The binder covers a patch of helices and loops where nonpolar side chains lie alongside acidic residues and histidines. The target is a Corynebacterium protein containing a methylated-DNA-[protein]-cysteine S-methyltransferase DNA binding domain, and the binder is a helical minibinder of 63 residues.

Target sequence: MRNSCATRTNNTVGGSAEGLELDDLTSRVLDCVDLIPPGRVATYGDIAALVGTGPRQVGRIMALHGHLVAWWRVVRADGGSQVSERARLHWDEEGITSTRGTRVKVRMTHHRLTTGELHAIAVQLPPR

Starting binder: MSLEAHFLALFARAARQGPTLEQFQQIFAYFARKARAKGHSEAEVQRVLALMREKMKEHFGLQ

Structure prediction before any mutation:
Amino acid sequence: MRNSCATRTNNTVGGSAEGLELDDLTSRVLDCVDLIPPGRVATYGDIAALVGTGPRQVGRIMALHGHLVAWWRVVRADGGSQVSERARLHWDEEGITSTRGTRVKVRMTHHRLTTGELHAIAVQLPPR
Amino acid sequence: MSLEAHFLALFARAARQGPTLEQFQQIFAYFARKARAKGHSEAEVQRVLALMREKMKEHFGLQ
């Protein structure tokens, strides 16, 4: 008589995601960026304020994990990006206009999320 | 828009960035995690992940 009371510890799916462990702060930053609509941008300071951290910490998170989200929608306060040539391709696709010249910058008055839009994103973030 | 349509759009966007194989896998895992959080069934998620693995193999010329 067979009595295999299987220990259900087979987590094949969990194993396939083994390289992606994100702490709460990182998850909140990425979720915030993921909610920025196409054609709009936020600054590192905007994101920092929404998630309760500083702009430098947001910058570090984006350097490590930005490839997971629409990283081109996060820019410096003046609209600049350290990878502006790569970002320009995405900006063009989304109708995000930028200055001309040696260092292109997003036209922030046209594309930066308003305070109201930032608050709407904050409401959608999972609680801590 | 269907979960499959979302993942196909994600694949097209990701491919334009020139990601490595590992980066593709991380992107798919992240979006699968979000799909589960939104209430998609594990069967739906696994079906779409299988589709994305096939498209990734095609992208890199793998068998």
């Amino acid at each position: 008589m067979r009595n295999s009371c299987a220990t259900r510890t087979n987590n094949t799916v969990g194993g396939s995601a083994e390289g992606l462990e994100l702490d709460d702060l990182t998850s909140r930053v990425l979720d915030c960026v993921d909610l920025i609509p196409p054609g709009r941008v936020a600054t590192y300071g905007d994101i920092a304020a929404l998630v309760g951290t500083g702009p430098r910490q947001v910058g570090r998170i984006m350097a490590l994990h930005g490839h997971l989200v629409a990283w081109w929608r996060v820019v410096r306060a003046d609209g600049g990006s350290q990878v502006s040539e790569r970002a320009r391709l995405h900006w063009d696709e989304e109708g995000i206009t930028s200055t001309r010249g040696t260092r292109v910058k997003v036209r922030m008055t046209h594309h930066r999320l308003t305070t109201g839009e930032l608050h709407a994103i904050a409401v959608q973030l999972p609680p801590r | 828009m269907s979960l499959e349509a979302h993942f196909l759009a994600l694949f097209a966007r990701a491919a334009r960035q020139g990601p490595t194989l590992e980066q593709f896998q991380q992107i798919f895992a992240y979006f699968a995690r979000k799909a589960r959080a939104k209430g998609h069934s594990e069967a739906e998620v696994q079906r779409v992940l299988a589709l994305m693995r096939e498209k990734m193999k095609e992208h890199f010329g793998l068998q």

All structures and binding effects here are model predictions, so experiments might show something different.

## Variant 1: R33->P, K34->R

Both mutations fall in binder helix 2. The starting design cannot be placed reliably on the target, so its contacts are unknown. The variant is predicted to bind worse. Its placement is also uncertain, though proline, lacking a backbone NH, may disrupt the helix.

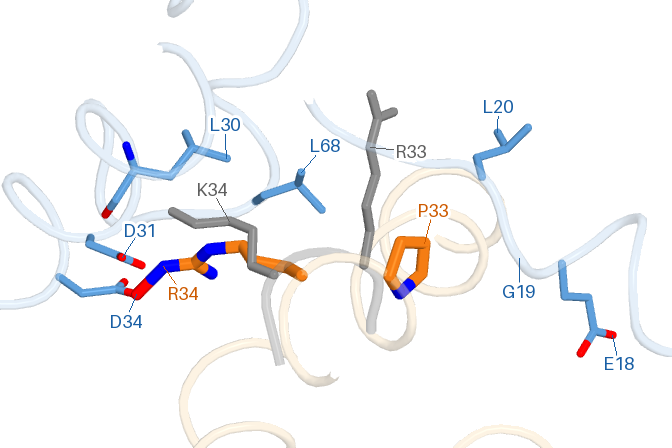
R33->P and K34->R near target L20, D31 and D34, with the old binder overlaid on the new pose (old side chains gray, new orange, target blue). Here and below, any dashes link polar atoms that lie close in one sampled model; the text goes by what most predictions agree on, which may be fewer bonds.

## Variant 2: F31->M, K34->R

K34->R now accompanies a flexible methionine in place of the F31 ring, again with no known prior contacts. Predicted binding is worse than for the start. No dependable pose emerges to explain why.

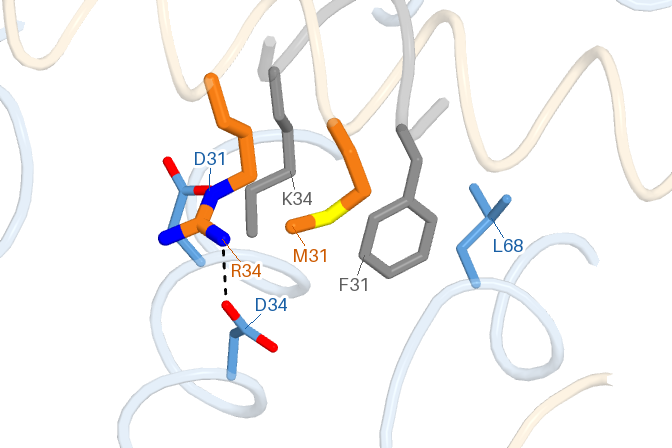
F31->M and K34->R beside target D31, D34 and L68.

## Variant 3: Y30->K

Lysine replaces helix 2 residue Y30, whose partners are likewise undefined. This variant is predicted to bind worse than the start. The pose remains unresolved, but the result suggests that an aromatic ring serves better here than a flexible, charged chain.

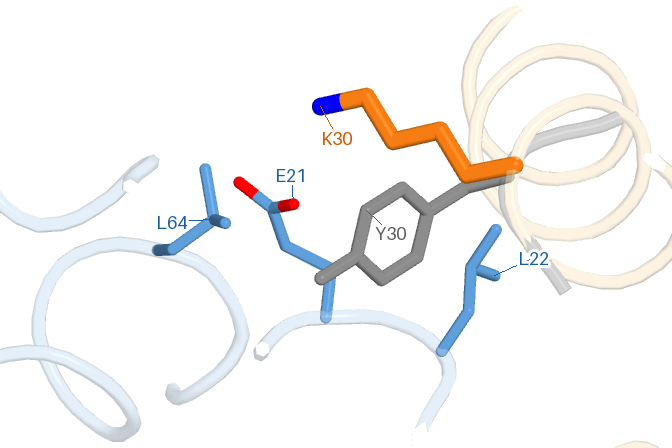
Y30->K near target E21, L22 and L64, with the old binder overlaid on the new pose.

## Variant 4: F31->H, R33->A

Helix 2 takes a polar ring at 31 and a small side chain at 33, where the original contacts are unknown. The pair is predicted to bind better and becomes the current lead. A reliable pose appears, in which H31 hydrogen bonds to the backbone of target L68 and A33 grazes target A17. The new bond, which phenylalanine cannot make, may help seat the helix, although this comparison cannot separate the mutations.

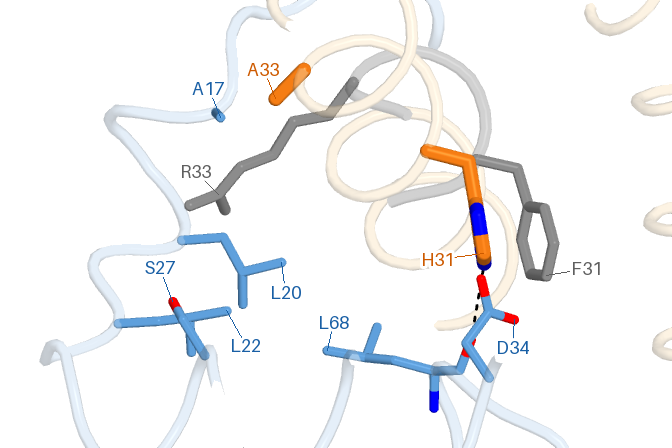
F31->H and R33->A with target A17, L20 and L68.

## Variant 5: Q26->L, Y30->W

In the current lead, helix 2 residue Q26 hydrogen bonds to target H67, while Y30 nestles against target L22, L30, L68 and V69 and hydrogen bonds to target D31. With both replaced, the binder is predicted to bind worse. Its placement becomes uncertain. Leucine cannot keep the glutamine's bond, and tryptophan may be too bulky for the tyrosine's site.

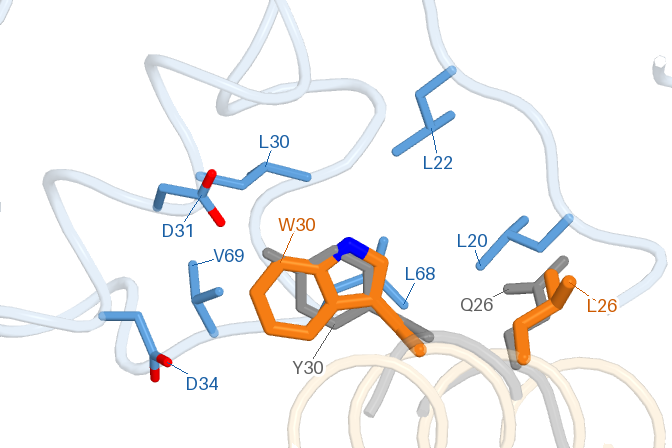
Q26->L and Y30->W among target L22, L30, D31, L68 and V69.

## Variant 6: Y30->H, K34->G

Histidine replaces Y30 in that nonpolar cluster, and glycine replaces K34, which forms a salt bridge with target D31. Predicted binding is far worse, and no trustworthy pose remains. Histidine is probably a poor match for the leucines, while glycine removes the charge and may loosen the helix.

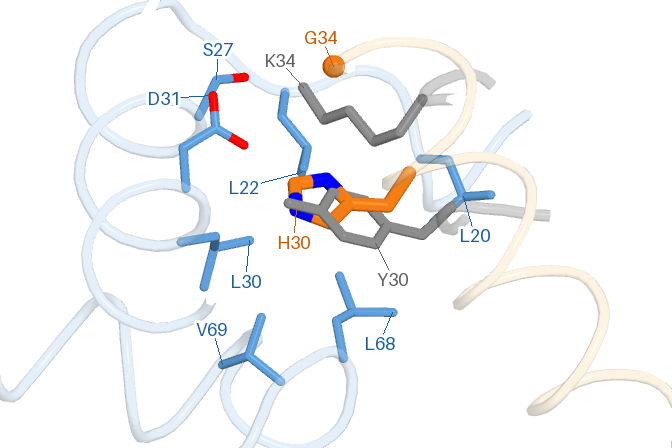
Y30->H and K34->G with target L22, L30, D31 and L68.

## Variant 7: K34->H

Only K34, the salt bridge partner of target D31, changes here. The variant is predicted to bind worse. The binder shifts, and H34 makes a hydrogen bond to target D31. A shorter, mostly neutral side chain seems a poor substitute for a positive charge beside this aspartate.

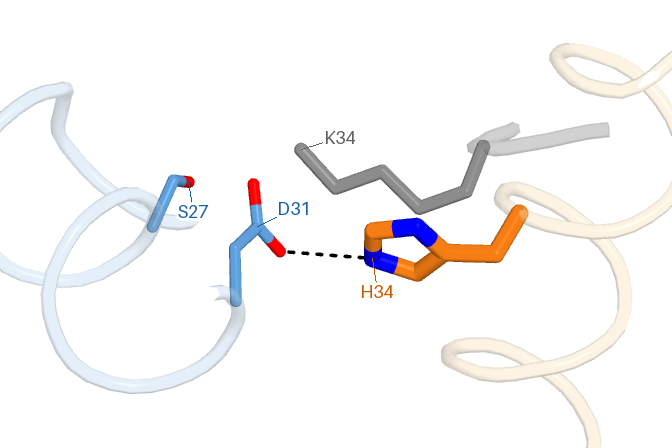
K34->H beside target S27 and D31.

## Variant 8: Y30->F, L49->M

Y30 gives up the hydroxyl that bonds to target D31, and methionine replaces helix 3 residue L49, which rests on target V13. Predicted binding is about the same, so the current lead stays. F30 keeps the ring's nonpolar contacts, M49 has no lasting partner, and K34 gains a salt bridge to target D34. The ring may matter more than its hydroxyl, though the added bridge could mask a loss.

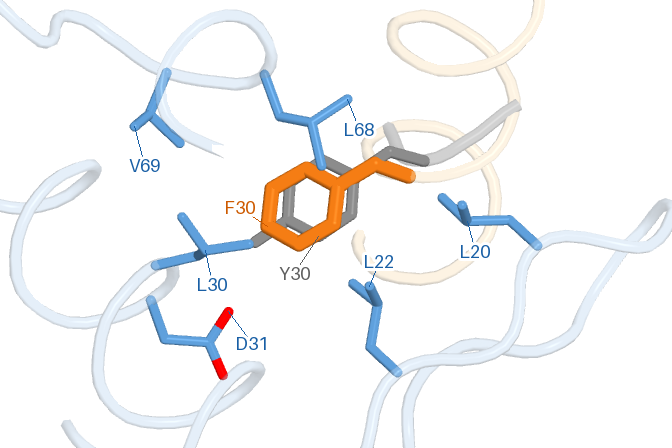
Y30->F among target L22, L30, D31, L68 and V69.

## Variant 9: H31->F

H31, bonded to the backbone of target L68, reverts to phenylalanine while A33 stays. The reversion is predicted to bind worse. F31 finds no stable contact, Y30 moves its hydrogen bond from target D31 to target D34, and K34 also pairs with that aspartate. This isolates a benefit of histidine, probably its backbone bond.

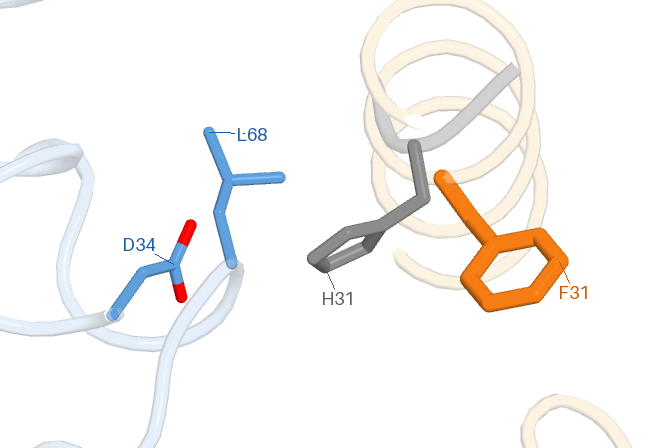
H31->F near target D34 and L68.

## Variant 10: H31->M

Methionine takes the place of the same histidine, the partner of the target L68 backbone. Binding is predicted to be worse, and the binder can no longer be placed with confidence. Like phenylalanine, methionine has no side-chain hydrogen bond donor, which may account for both results.

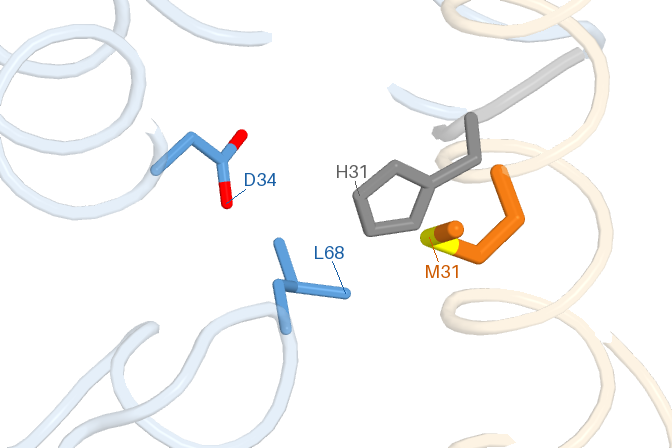
H31->M near target D34 and L68.

## Variant 11: M56->V

M56 in helix 3 lies against target V13. With valine there, predicted binding is essentially unchanged, and the current lead is kept. The pose shifts and V56 makes no persistent contact, suggesting that the methionine's contact is dispensable.

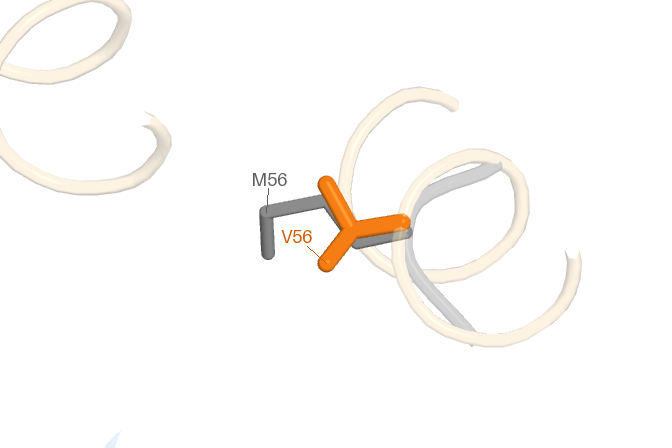
M56->V, with the old binder overlaid on the new pose and no target residue close enough to draw.

## Variant 12: Q26->V

Valine replaces Q26, which hydrogen bonds to target H67. The result is predicted to bind worse. V26 leans on target L68, and binder Q23 loses its contact with target H67. The new nonpolar contact apparently does not make up for the lost hold on that histidine.

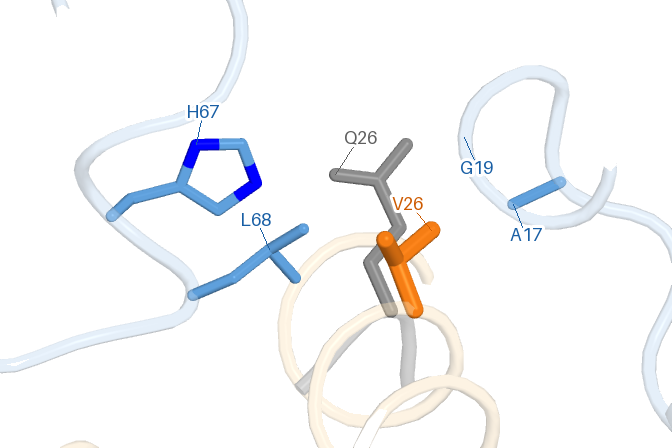
Q26->V with target A17, H67 and L68.

## Variant 13: R16->H, Y30->L

R16 in helix 1 forms a salt bridge with target E93, and Y30 occupies the nonpolar cluster beside target D31. Mutating both gives a design predicted to bind far worse, with no reliable pose. Histidine likely forfeits the charge pair and leucine may fill the site less well than a ring, but their shares of the loss are unknown.

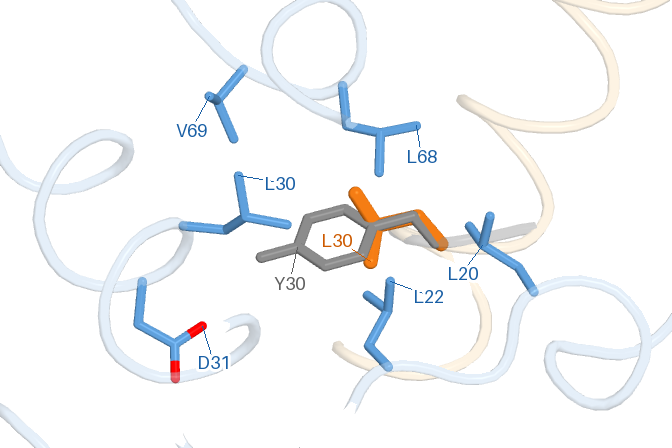
Y30->L among target L22, L30, L68 and V69, with the variant overlaid on the earlier pose.

## Variant 14: Q17->E

Q17 in helix 1 hydrogen bonds to target W71 and lies against target W71 and H90. The glutamate variant is predicted to bind better and becomes the current lead. E17 keeps the tryptophan contacts, hydrogen bonds to target H90 and forms a salt bridge with target R86. The likely advantage is a complementary charge with almost no change in shape.

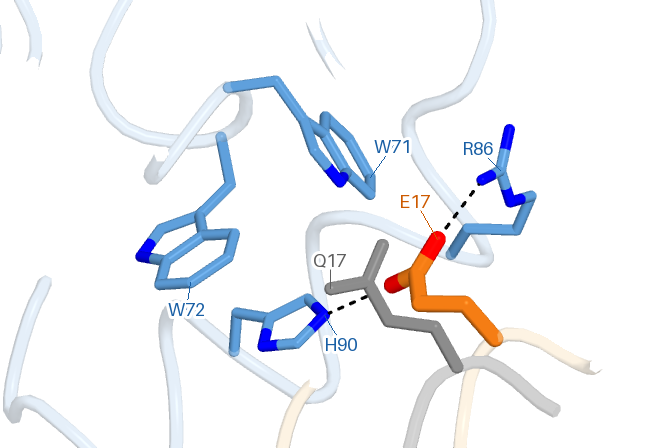
Q17->E with target W71, W72, R86 and H90.

## Variant 15: Q26->A

In the current lead, Q26 touches target L20 as well as bonding to target H67. Trimming it to alanine is predicted to make binding worse. A26 only brushes target L68, the binder moves, and Y30 loses contact with target V69. As with valine, the glutamine's reach and polar tip appear to be missed.

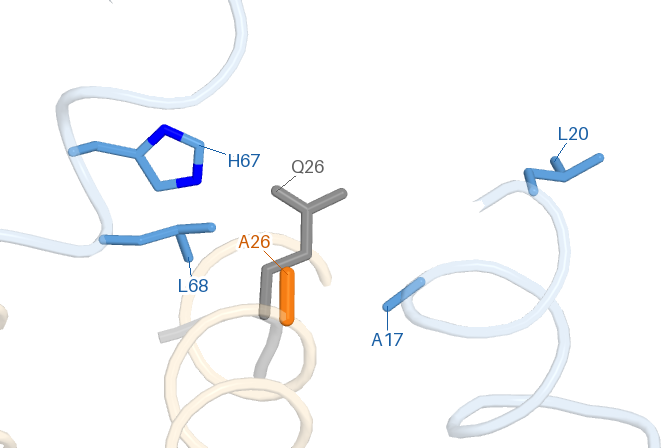
Q26->A with target L20, H67 and L68.

## Variant 16: P19->L

Leucine replaces P19, a residue in the loop between binder helices 1 and 2 with no consistent target contact. This variant is predicted to bind far better and takes over as the current lead. L19 only skims target H67, but the pose shifts: binder R13 gains a hydrogen bond to the backbone of target H67, while E17 loses its bridge to target R86. The leucine's own contact hardly explains so large a gain. Removing proline may free the loop and let the helices settle differently.

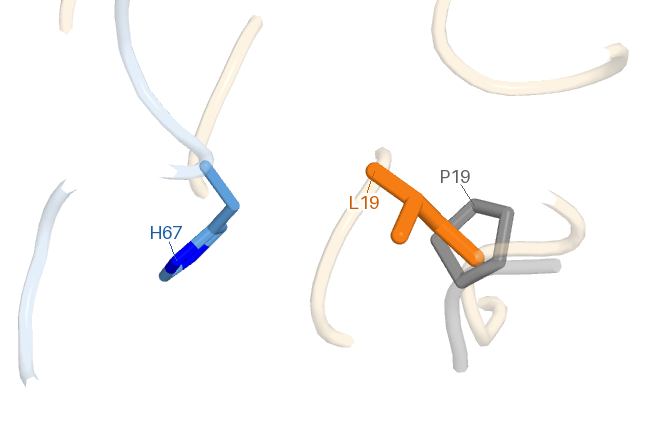
P19->L beside target H67.

## Variant 17: R13->Y, A33->R

R13 in helix 1 bonds to the backbone of target H67 and rests against target W72 and H90, while A33 now has no regular partner. The double mutant is predicted to bind better, and both mutations are kept. Y13 preserves the arginine's contacts, adds packing against target H67 and hydrogen bonds to target W71. R33, the starting residue restored, bonds to the backbone of target L20.

Elsewhere, E17 leaves target W71 and regains its bridge to target R86, and Y30 adds a bond to the backbone of target D31. Tyrosine plausibly suits its aromatic neighbors and arginine reaches farther than alanine, but either could supply the gain.

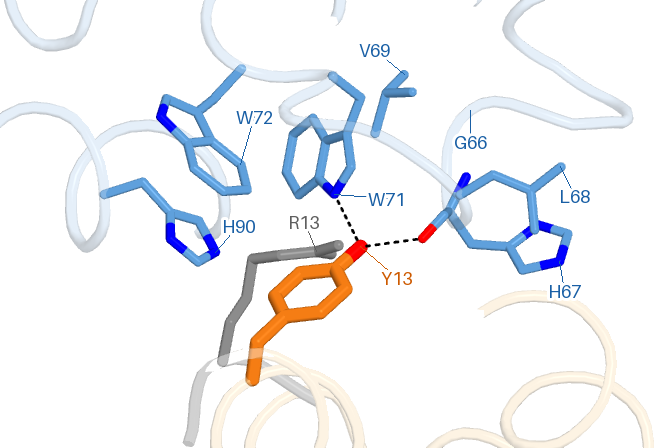
R13->Y among target H67, W71, W72 and H90.

## The resulting design

Variant 17 is the best overall, with a confidently modelled interface, and is predicted to bind far better than the start. It carries R13->Y, Q17->E, P19->L and F31->H.

Final binder: MSLEAHFLALFAYAAREGLTLEQFQQIFAYHARKARAKGHSEAEVQRVLALMREKMKEHFGLQ

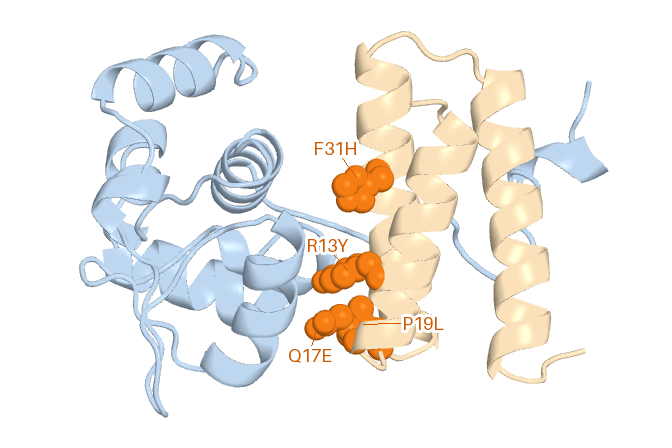
The final complex, with the target pale blue, the binder pale orange and side chains that differ from the start as orange spheres.

## What this target wants

On binder helix 2, the predictions favor tyrosine at 30, or perhaps phenylalanine, against target L22, L30, L68 and V69. Around that ring they favor polar partners: glutamine at 26 for target H67, histidine at 31 for the target L68 backbone, and lysine at 34 for target D31. Binder Q23, I27, A29 and R33 complete this face.

On helix 1, the favored design sets Y13 among the target's tryptophans and histidines, and matches charges through R16 with target E93 and E17 with target R86. Leucine is strongly preferred to proline at loop position 19. Helix 3 meets target V13 through R53 and appears tolerant of change at 49 and 56.

The predictions argue against small or nonpolar residues at binder position 26, nonpolar ones at 31, lysine at 30 and loss of the charge at 34. Histidine, leucine or tryptophan at 30, histidine at 16 and proline at 33 also look unfavorable, although each is seen only alongside another mutation.